User: My starting design is a minibinder against a bacterial putative ATPase, possibly just one domain of it.

Target: MQSLEKTSDVYGRAFEHFIALELRAYLSYRRLRSPLSYWQSQQHQEVDFIVGDDIAIEVKSADKIHDKHLKGIRLLKQENICKKYMVISHDLIHRKEEGIDIIHWKYFLEKLWNDDLL

Starting design: NEIIELLIILYQFAYEMQKIFVEKIKKASSSDDLDKLTKKKERQQNRIEEIQELIKKILRKND

Predicted complex (target, then binder):
Amino acid sequence: MQSLEKTSDVYGRAFEHFIALELRAYLSYRRLRSPLSYWQSQQHQEVDFIVGDDIAIEVKSADKIHDKHLKGIRLLKQENICKKYMVISHDLIHRKEEGIDIIHWKYFLEKLWNDDLL
Amino acid sequence: NEIIELLIILYQFAYEMQKIFVEKIKKASSSDDLDKLTKKKERQQNRIEEIQELIKKILRKND
């Protein structure tokens, strides 16, 4: 029962895994050789996905994105190694904060599969 | 069983993606777009069927 809540640990792992599966499928579909990697800072902050030198993507299974959710991707953005920085969640309010796009996961996947991101 | 729980959630996400592609197929204006969307929909259907088979295997093994 807990695994069906959008904020549970099991749901969060499944959500990240689903996004990883979609990213790998998309890269294969486009025959792109961009690596799909992960980033971690010395301060134990993480960003779930980095696609080549193009997009950094943090995935949060949360209904609302707060400042605490942006810490890792802000640190990565200071490195200036990607063209785009995104947080994907269940938050329905689309916005941009400090050059970081915060969007709902369904709209992210629509843009990805419309070839609007890579 | 935590593995079954993860598979059910993945099934739910695959089903949501399939619904997105079904709606886009209804709005497709070219045969090239329709073909691409149909292949994406079929990929999600195959994933759904694979997840269902894995769940059946796990439940039978636990009998």

How does it sit on the target?

Reply: It has no reliably predicted placement. All structures and outcomes here come from computation, with no binding measured.

User: The first round is Arg43→Val, in the binder's second helix. Does predicted binding go down?

Reply: No, it stays level. Neither version docks convincingly, so there are no contacts to interpret. The starting design stays.

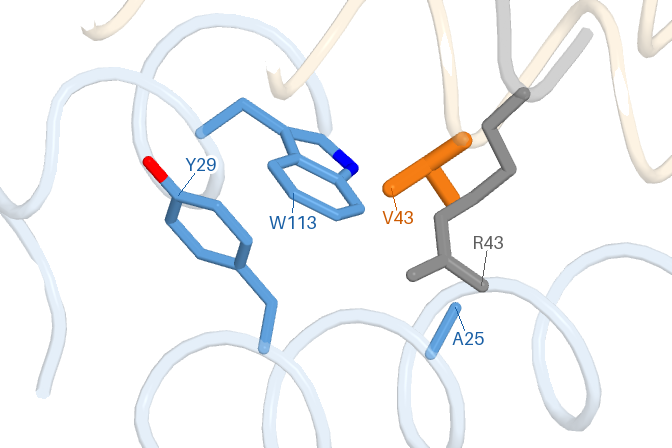
Arg43→Val, with the old side chain gray, the new one orange, and target Ala25, Tyr29 and Trp113 blue. Dashes in these pictures mark polar contacts in a single prediction; the description keeps to bonds found in a majority of the models.

User: Rank Glu2→Asp/Ile9→Gly, in the first helix, against the start. Which binds more strongly?

Reply: The start is predicted to, and it stays. Placement remains uncertain. Glycine may destabilize the helix, but the two edits can't be separated.

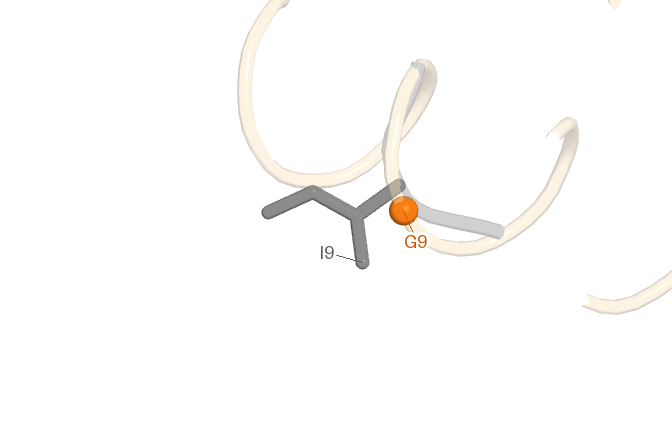
Ile9→Gly, with the old binder overlaid on the new pose and no target residue close enough to draw.

User: Is Leu6→Phe/Phe13→Ile, also in the first helix, expected to enhance or reduce affinity?

Reply: It is expected to reduce it, so the pair is dropped. With no dependable placement before or after, contacts can't explain why.

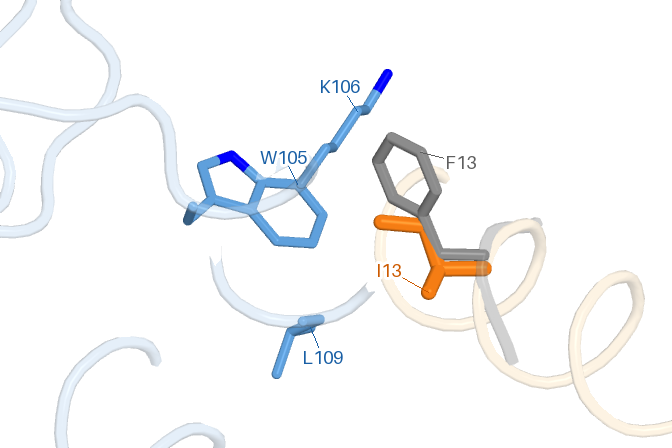
Phe13→Ile near target Trp105, Lys106 and Leu109, with the old binder overlaid on the new pose.

User: How would Leu6→Phe alone change the interaction?

Reply: It would greatly strengthen predicted binding, making this the best design so far. The binder now has a defined position, with Phe6 against target Arg13, Ala14 and His17. The broad ring probably covers this helical surface better than leucine. The previous round also had Phe6, which points to Phe13→Ile as the harmful edit there.

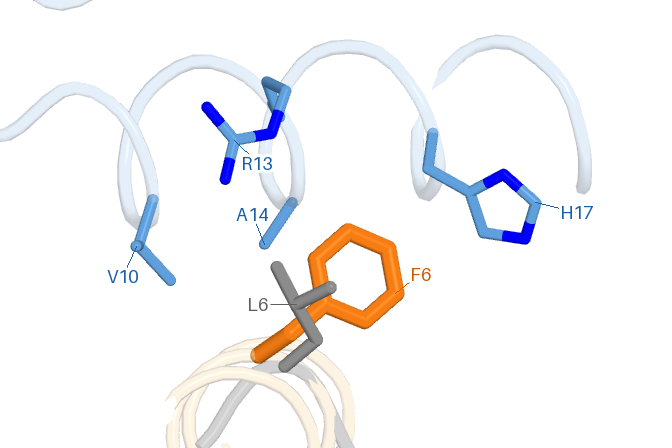
Leu6→Phe beside target Val10, Arg13, Ala14 and His17.

User: In the binder's second helix, Gln44 hydrogen-bonds to target Glu22. After Gln44→Leu, does binding go down?

Reply: No, it is predicted to go up, and the edit is kept. Leu44 only grazes Glu22, while binder Lys40 gains contact with target Tyr29. Leucine may stabilize the helix, though the contacts don't clearly explain the gain.

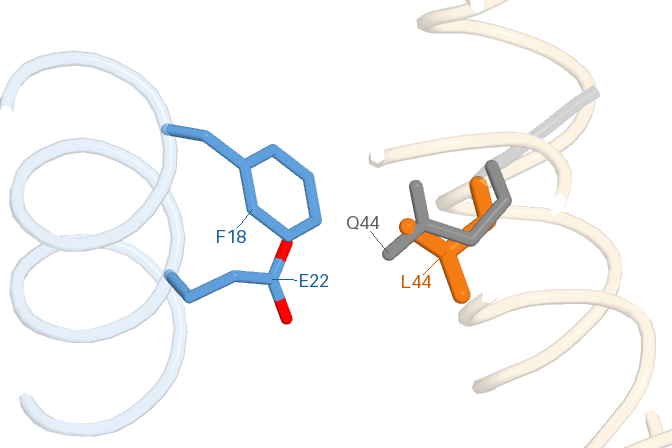
Gln44→Leu beside target Phe18 and Glu22.

User: Binder Ile20, in the first helix, rests on target Lys106 and Glu110. Binder Lys40 touches target Tyr29 and Trp113, hydrogen-bonding to the latter's backbone. How does Ile20→Tyr/Lys40→Gln rank against the best design so far?

Reply: The variant appears stronger in the prediction, and both edits carry forward. Tyr20 keeps isoleucine's contacts and adds a hydrogen bond to Glu110, while Gln40 simply lies against Trp113. Elsewhere, binder Met17 reaches target Trp105 and Lys106, binder Lys24 forms a salt bridge with Glu110, and binder Arg43 leaves target Ala25. Tyrosine's ring and hydroxyl plausibly suit this charged patch, but neither edit can take sole credit.

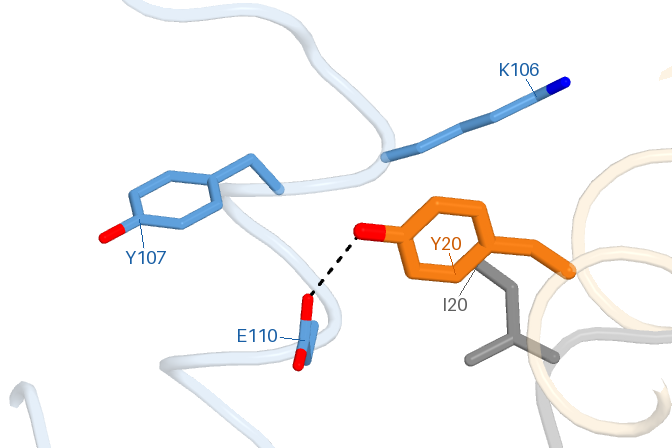
Ile20→Tyr beside target Lys106, Tyr107 and Glu110.

User: Binder Lys24 now lies against target Glu110 and pairs with its charge. Is Lys24→Val expected to enhance or reduce affinity?

Reply: It is expected to reduce it, so lysine stays. Valine still touches Glu110 but cannot form the salt bridge, the likely cause. A new contact between binder Lys36 and target Asn114 doesn't compensate.

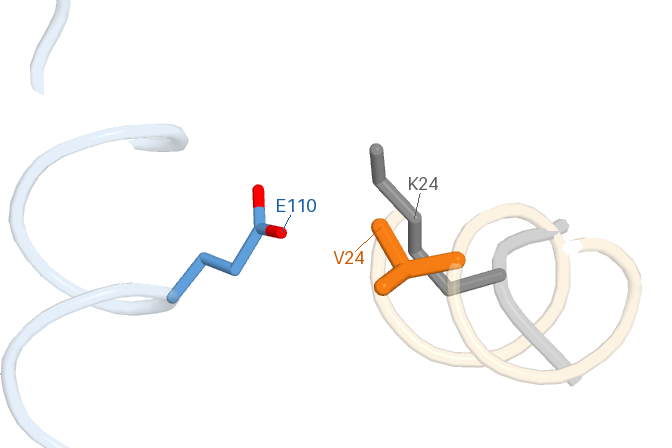
Lys24→Val beside target Glu110.

User: Glu5, in the binder's first helix, leans on target Val10. How would Glu5→Gln change the interaction?

Reply: It likely wouldn't change predicted binding, and it isn't kept. Gln5 just brushes Val10, suggesting that neither the charge nor close contact matters much here.

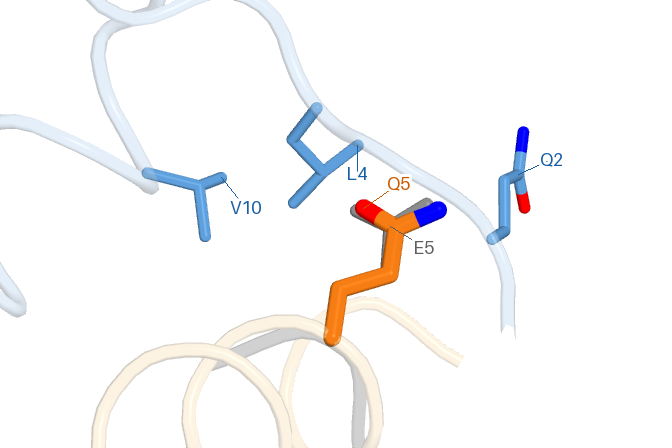
Glu5→Gln near target Gln2, Leu4 and Val10.

User: Lys24→Val/Glu49→Asp replaces the lysine paired with target Glu110 and a second-helix residue with no stable target contact. Does binding go down?

Reply: Yes, predicted binding falls, and both are dropped. Val24 touches Glu110, Asp49 stays off the interface, and binder Arg43 regains target Ala25. As with Lys24→Val alone, the missing salt bridge is the probable cause.

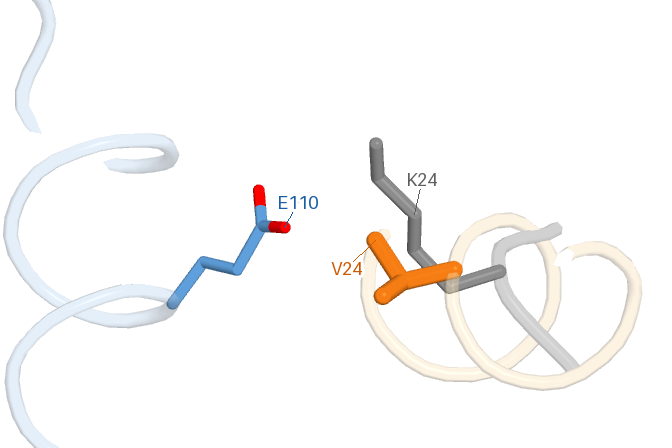
Lys24→Val, from the paired edit, beside target Glu110.

User: Binder Glu53, in the second helix, makes no lasting target contact. Rank Glu53→Gln against the best design so far.

Reply: They look equivalent in the prediction, so Glu53 stays. Glutamine doesn't engage the target either, which may be why losing the charge matters little.

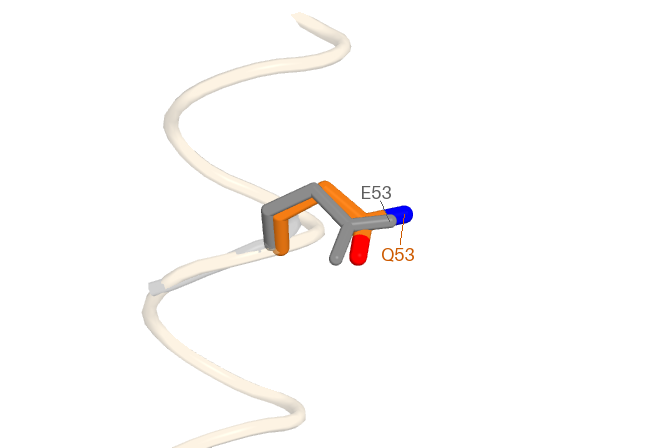
Glu53→Gln, with no target residue near enough to show.

User: Leu34, in the same helix, also lacks a steady target partner. Is Leu34→Tyr expected to enhance or reduce affinity?

Reply: It is expected to do neither. The larger ring finds no partner on the target, and Leu34 remains.

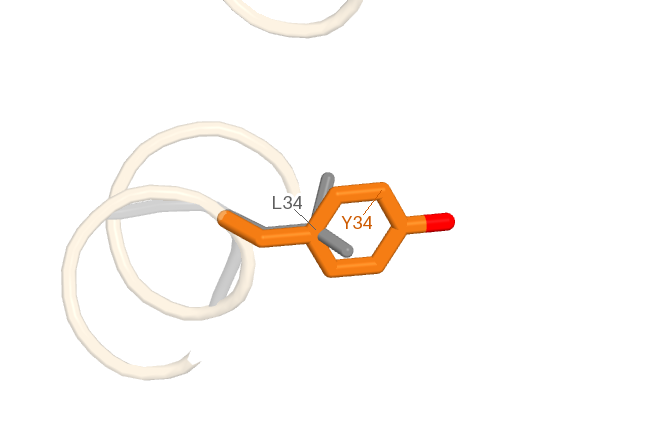
Leu34→Tyr, with no target residue within drawing range.

User: Nearby, binder Leu37 is off the interface too. How would Leu37→Ser change the interaction?

Reply: Predicted binding would hardly move, so leucine stays. Ser37 makes no consistent target contact. Binder Lys36 loses its salt bridge to target Asp115, suggesting that this pairing is dispensable.

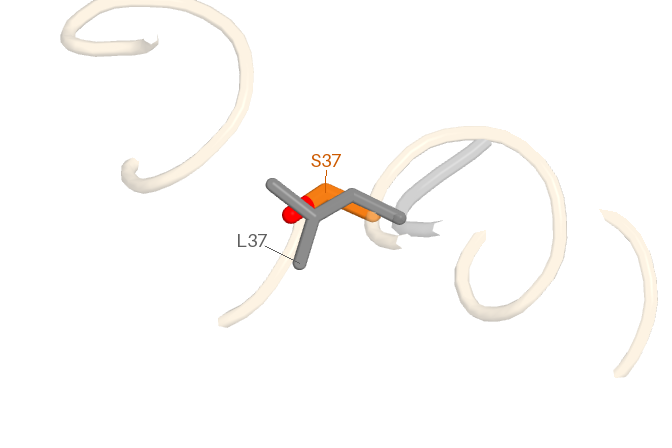
Leu37→Ser, with no target residue close enough to appear.

User: Glu42, in the binder's second helix, has no regular target contact. After Glu42→Ala, does binding go down?

Reply: No, it is predicted to stay level, and the edit is left out. Alanine also misses the target and, like glutamate, suits a helix, which probably explains the tolerance.

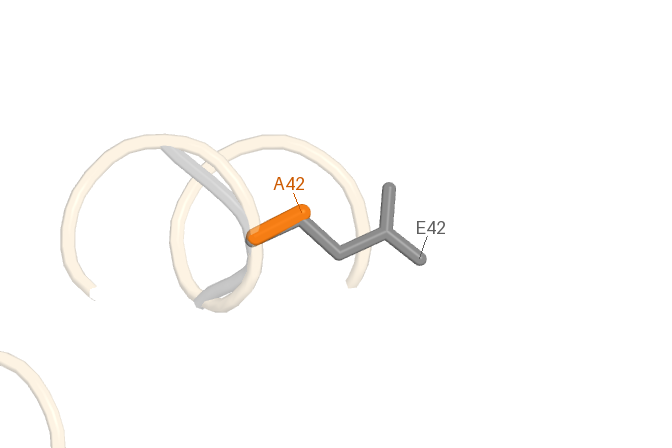
Glu42→Ala, with no target residue near enough to draw.

User: Binder Ile9 sits against target Val10, Tyr11 and Ala14. Which binds more strongly, Ile9→Met or the best design so far?

Reply: Neither, as modelled, so Ile9 stays. Methionine covers the same residues, while binder Phe13 gains target Ala14 and loses target His90. The patch seems to accept either of these similarly sized hydrophobic side chains.

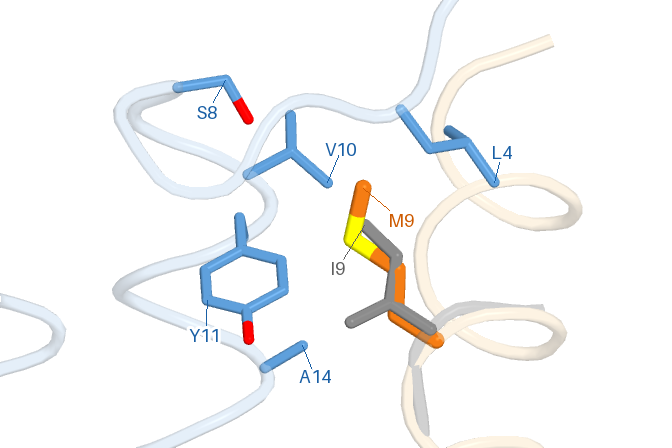
Ile9→Met among target Leu4, Ser8, Val10, Tyr11 and Ala14.

User: Next to it, binder Leu10 nestles against target His17, Phe18 and Leu21. Is Leu10→Gln expected to enhance or reduce affinity?

Reply: It is expected to reduce it, and leucine is retained. Gln10 keeps His17 and Phe18 and hydrogen-bonds to the backbone of target Ala14, but loses Leu21. That bond probably can't repay the cost of taking a polar amide out of water and into a largely hydrophobic site.

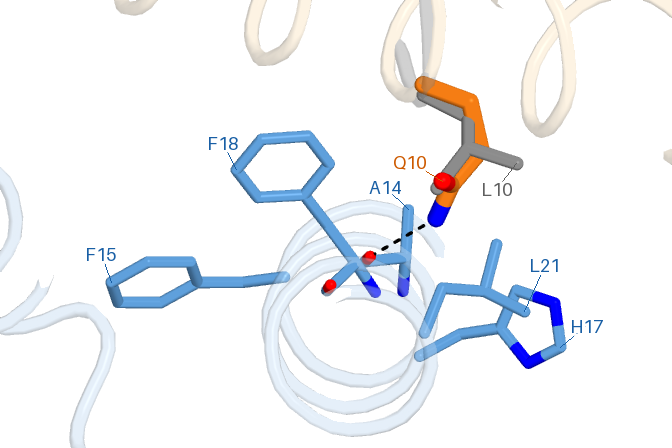
Leu10→Gln among target Ala14, Phe15, His17, Phe18 and Leu21.

User: Arg47, in the binder's second helix, touches target Leu21 and forms a salt bridge with target Glu22. How would Arg47→Gln change the interaction?

Reply: It likely wouldn't alter computed binding, so Arg47 stays. Gln47 only skims target Phe18, Leu21 and Glu22, which suggests this salt bridge adds little.

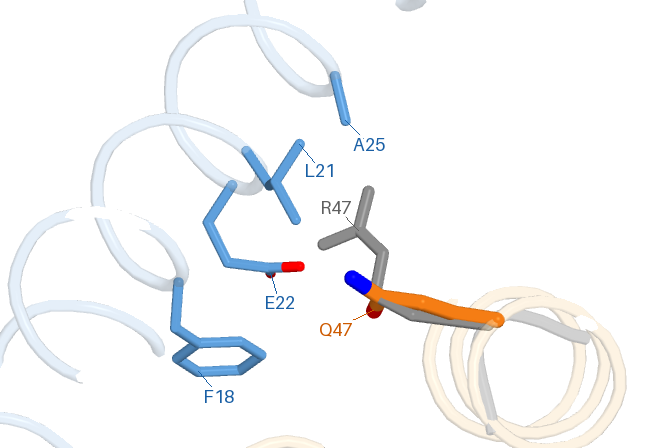
Arg47→Gln near target Phe18, Leu21, Glu22 and Ala25.

User: Glu5→Ala shortens the binder side chain resting on target Val10. Does binding go down?

Reply: No, the prediction stays level, and Glu5 remains. Ala5 lightly touches target Leu4 and Val10. Together with Glu5→Gln, this suggests a tolerant position at the interface's edge.

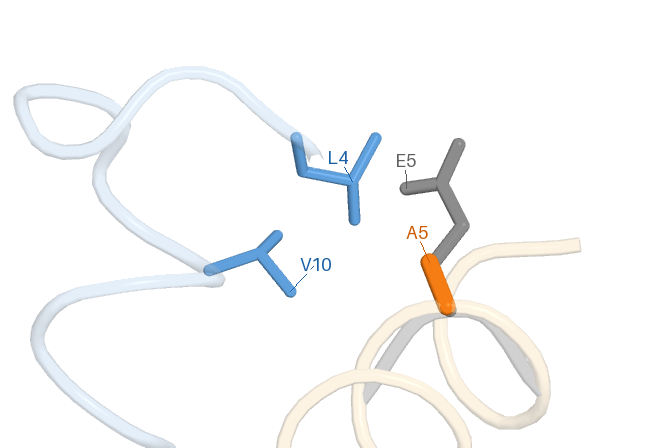
Glu5→Ala near target Leu4 and Val10.

User: Binder Arg43 forms a salt bridge with target Glu22 and lies against target Trp113. Rank Arg43→Met against the best design so far.

Reply: The version with arginine is predicted to bind far more strongly, and it stays. Met43 keeps Trp113 and binder Lys39 gains target Tyr29, but the salt bridge is gone, which likely accounts for the drop. Arg43→Val probably made no difference earlier because that design had no settled interface to lose.

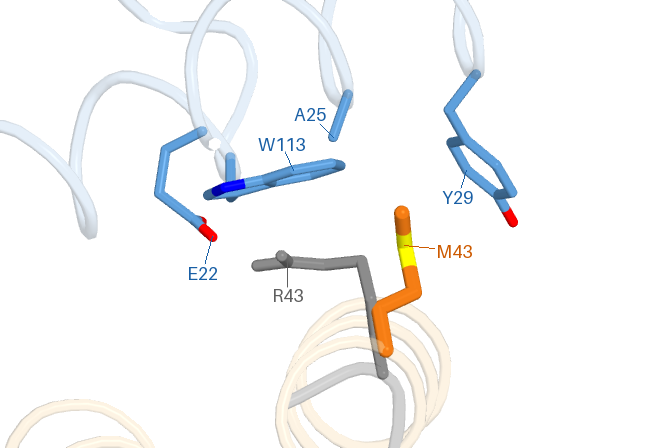
Arg43→Met beside target Glu22, Ala25, Tyr29 and Trp113.

User: Which design comes out best overall?

Reply: The one carrying Leu6→Phe/Ile20→Tyr/Lys40→Gln/Gln44→Leu. It is predicted to bind far better than the start, with a confidently modelled interface.

Final design: NEIIEFLIILYQFAYEMQKYFVEKIKKASSSDDLDKLTKQKERLQNRIEEIQELIKKILRKND

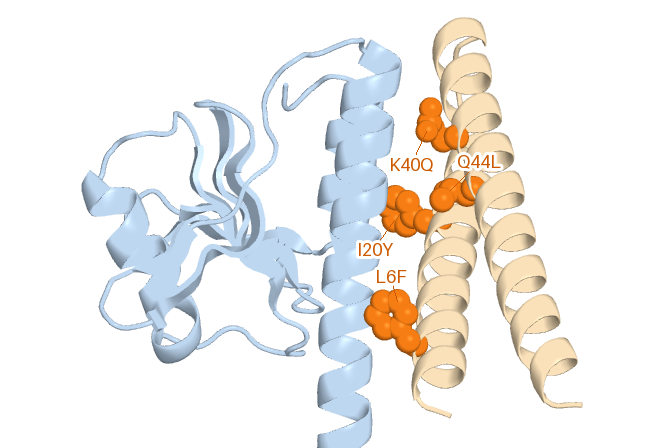
The final complex, with the target pale blue, the binder pale orange, and side chains that differ from the start as orange spheres.

User: What does this target want from a binder?

Reply: The predictions favor a hydrophobic face on the binder's first helix, laid along the target helix bearing Val10, Ala14, His17 and Phe18. That means an aromatic ring at binder position 6, isoleucine or methionine at 9, and leucine at 10. They also favor keeping binder Phe13, which meets target Tyr11, Phe15, Phe18, His90 and Trp105. Binder Met17 and Phe21 extend this face toward target Leu109 and Trp113, though neither is tested by an edit.

Around that face, they favor positive side chains at particular spots: binder Arg43 against target Glu22, and binder Lys24 against target Glu110. On the binder, Tyr20 with Gln40 is favored as a pair, and so is the single change to Leu44, despite its faint contact. Salt bridges are not all equal, since those from binder Lys36 and Arg47 appear expendable. Binder positions 5, 34, 37, 42 and 53 tolerate the edits tried without gaining from them.

The predictions argue against replacing the ring at binder position 13 with isoleucine, putting a polar side chain at 10, or removing the positive charge at 24 or, especially, 43.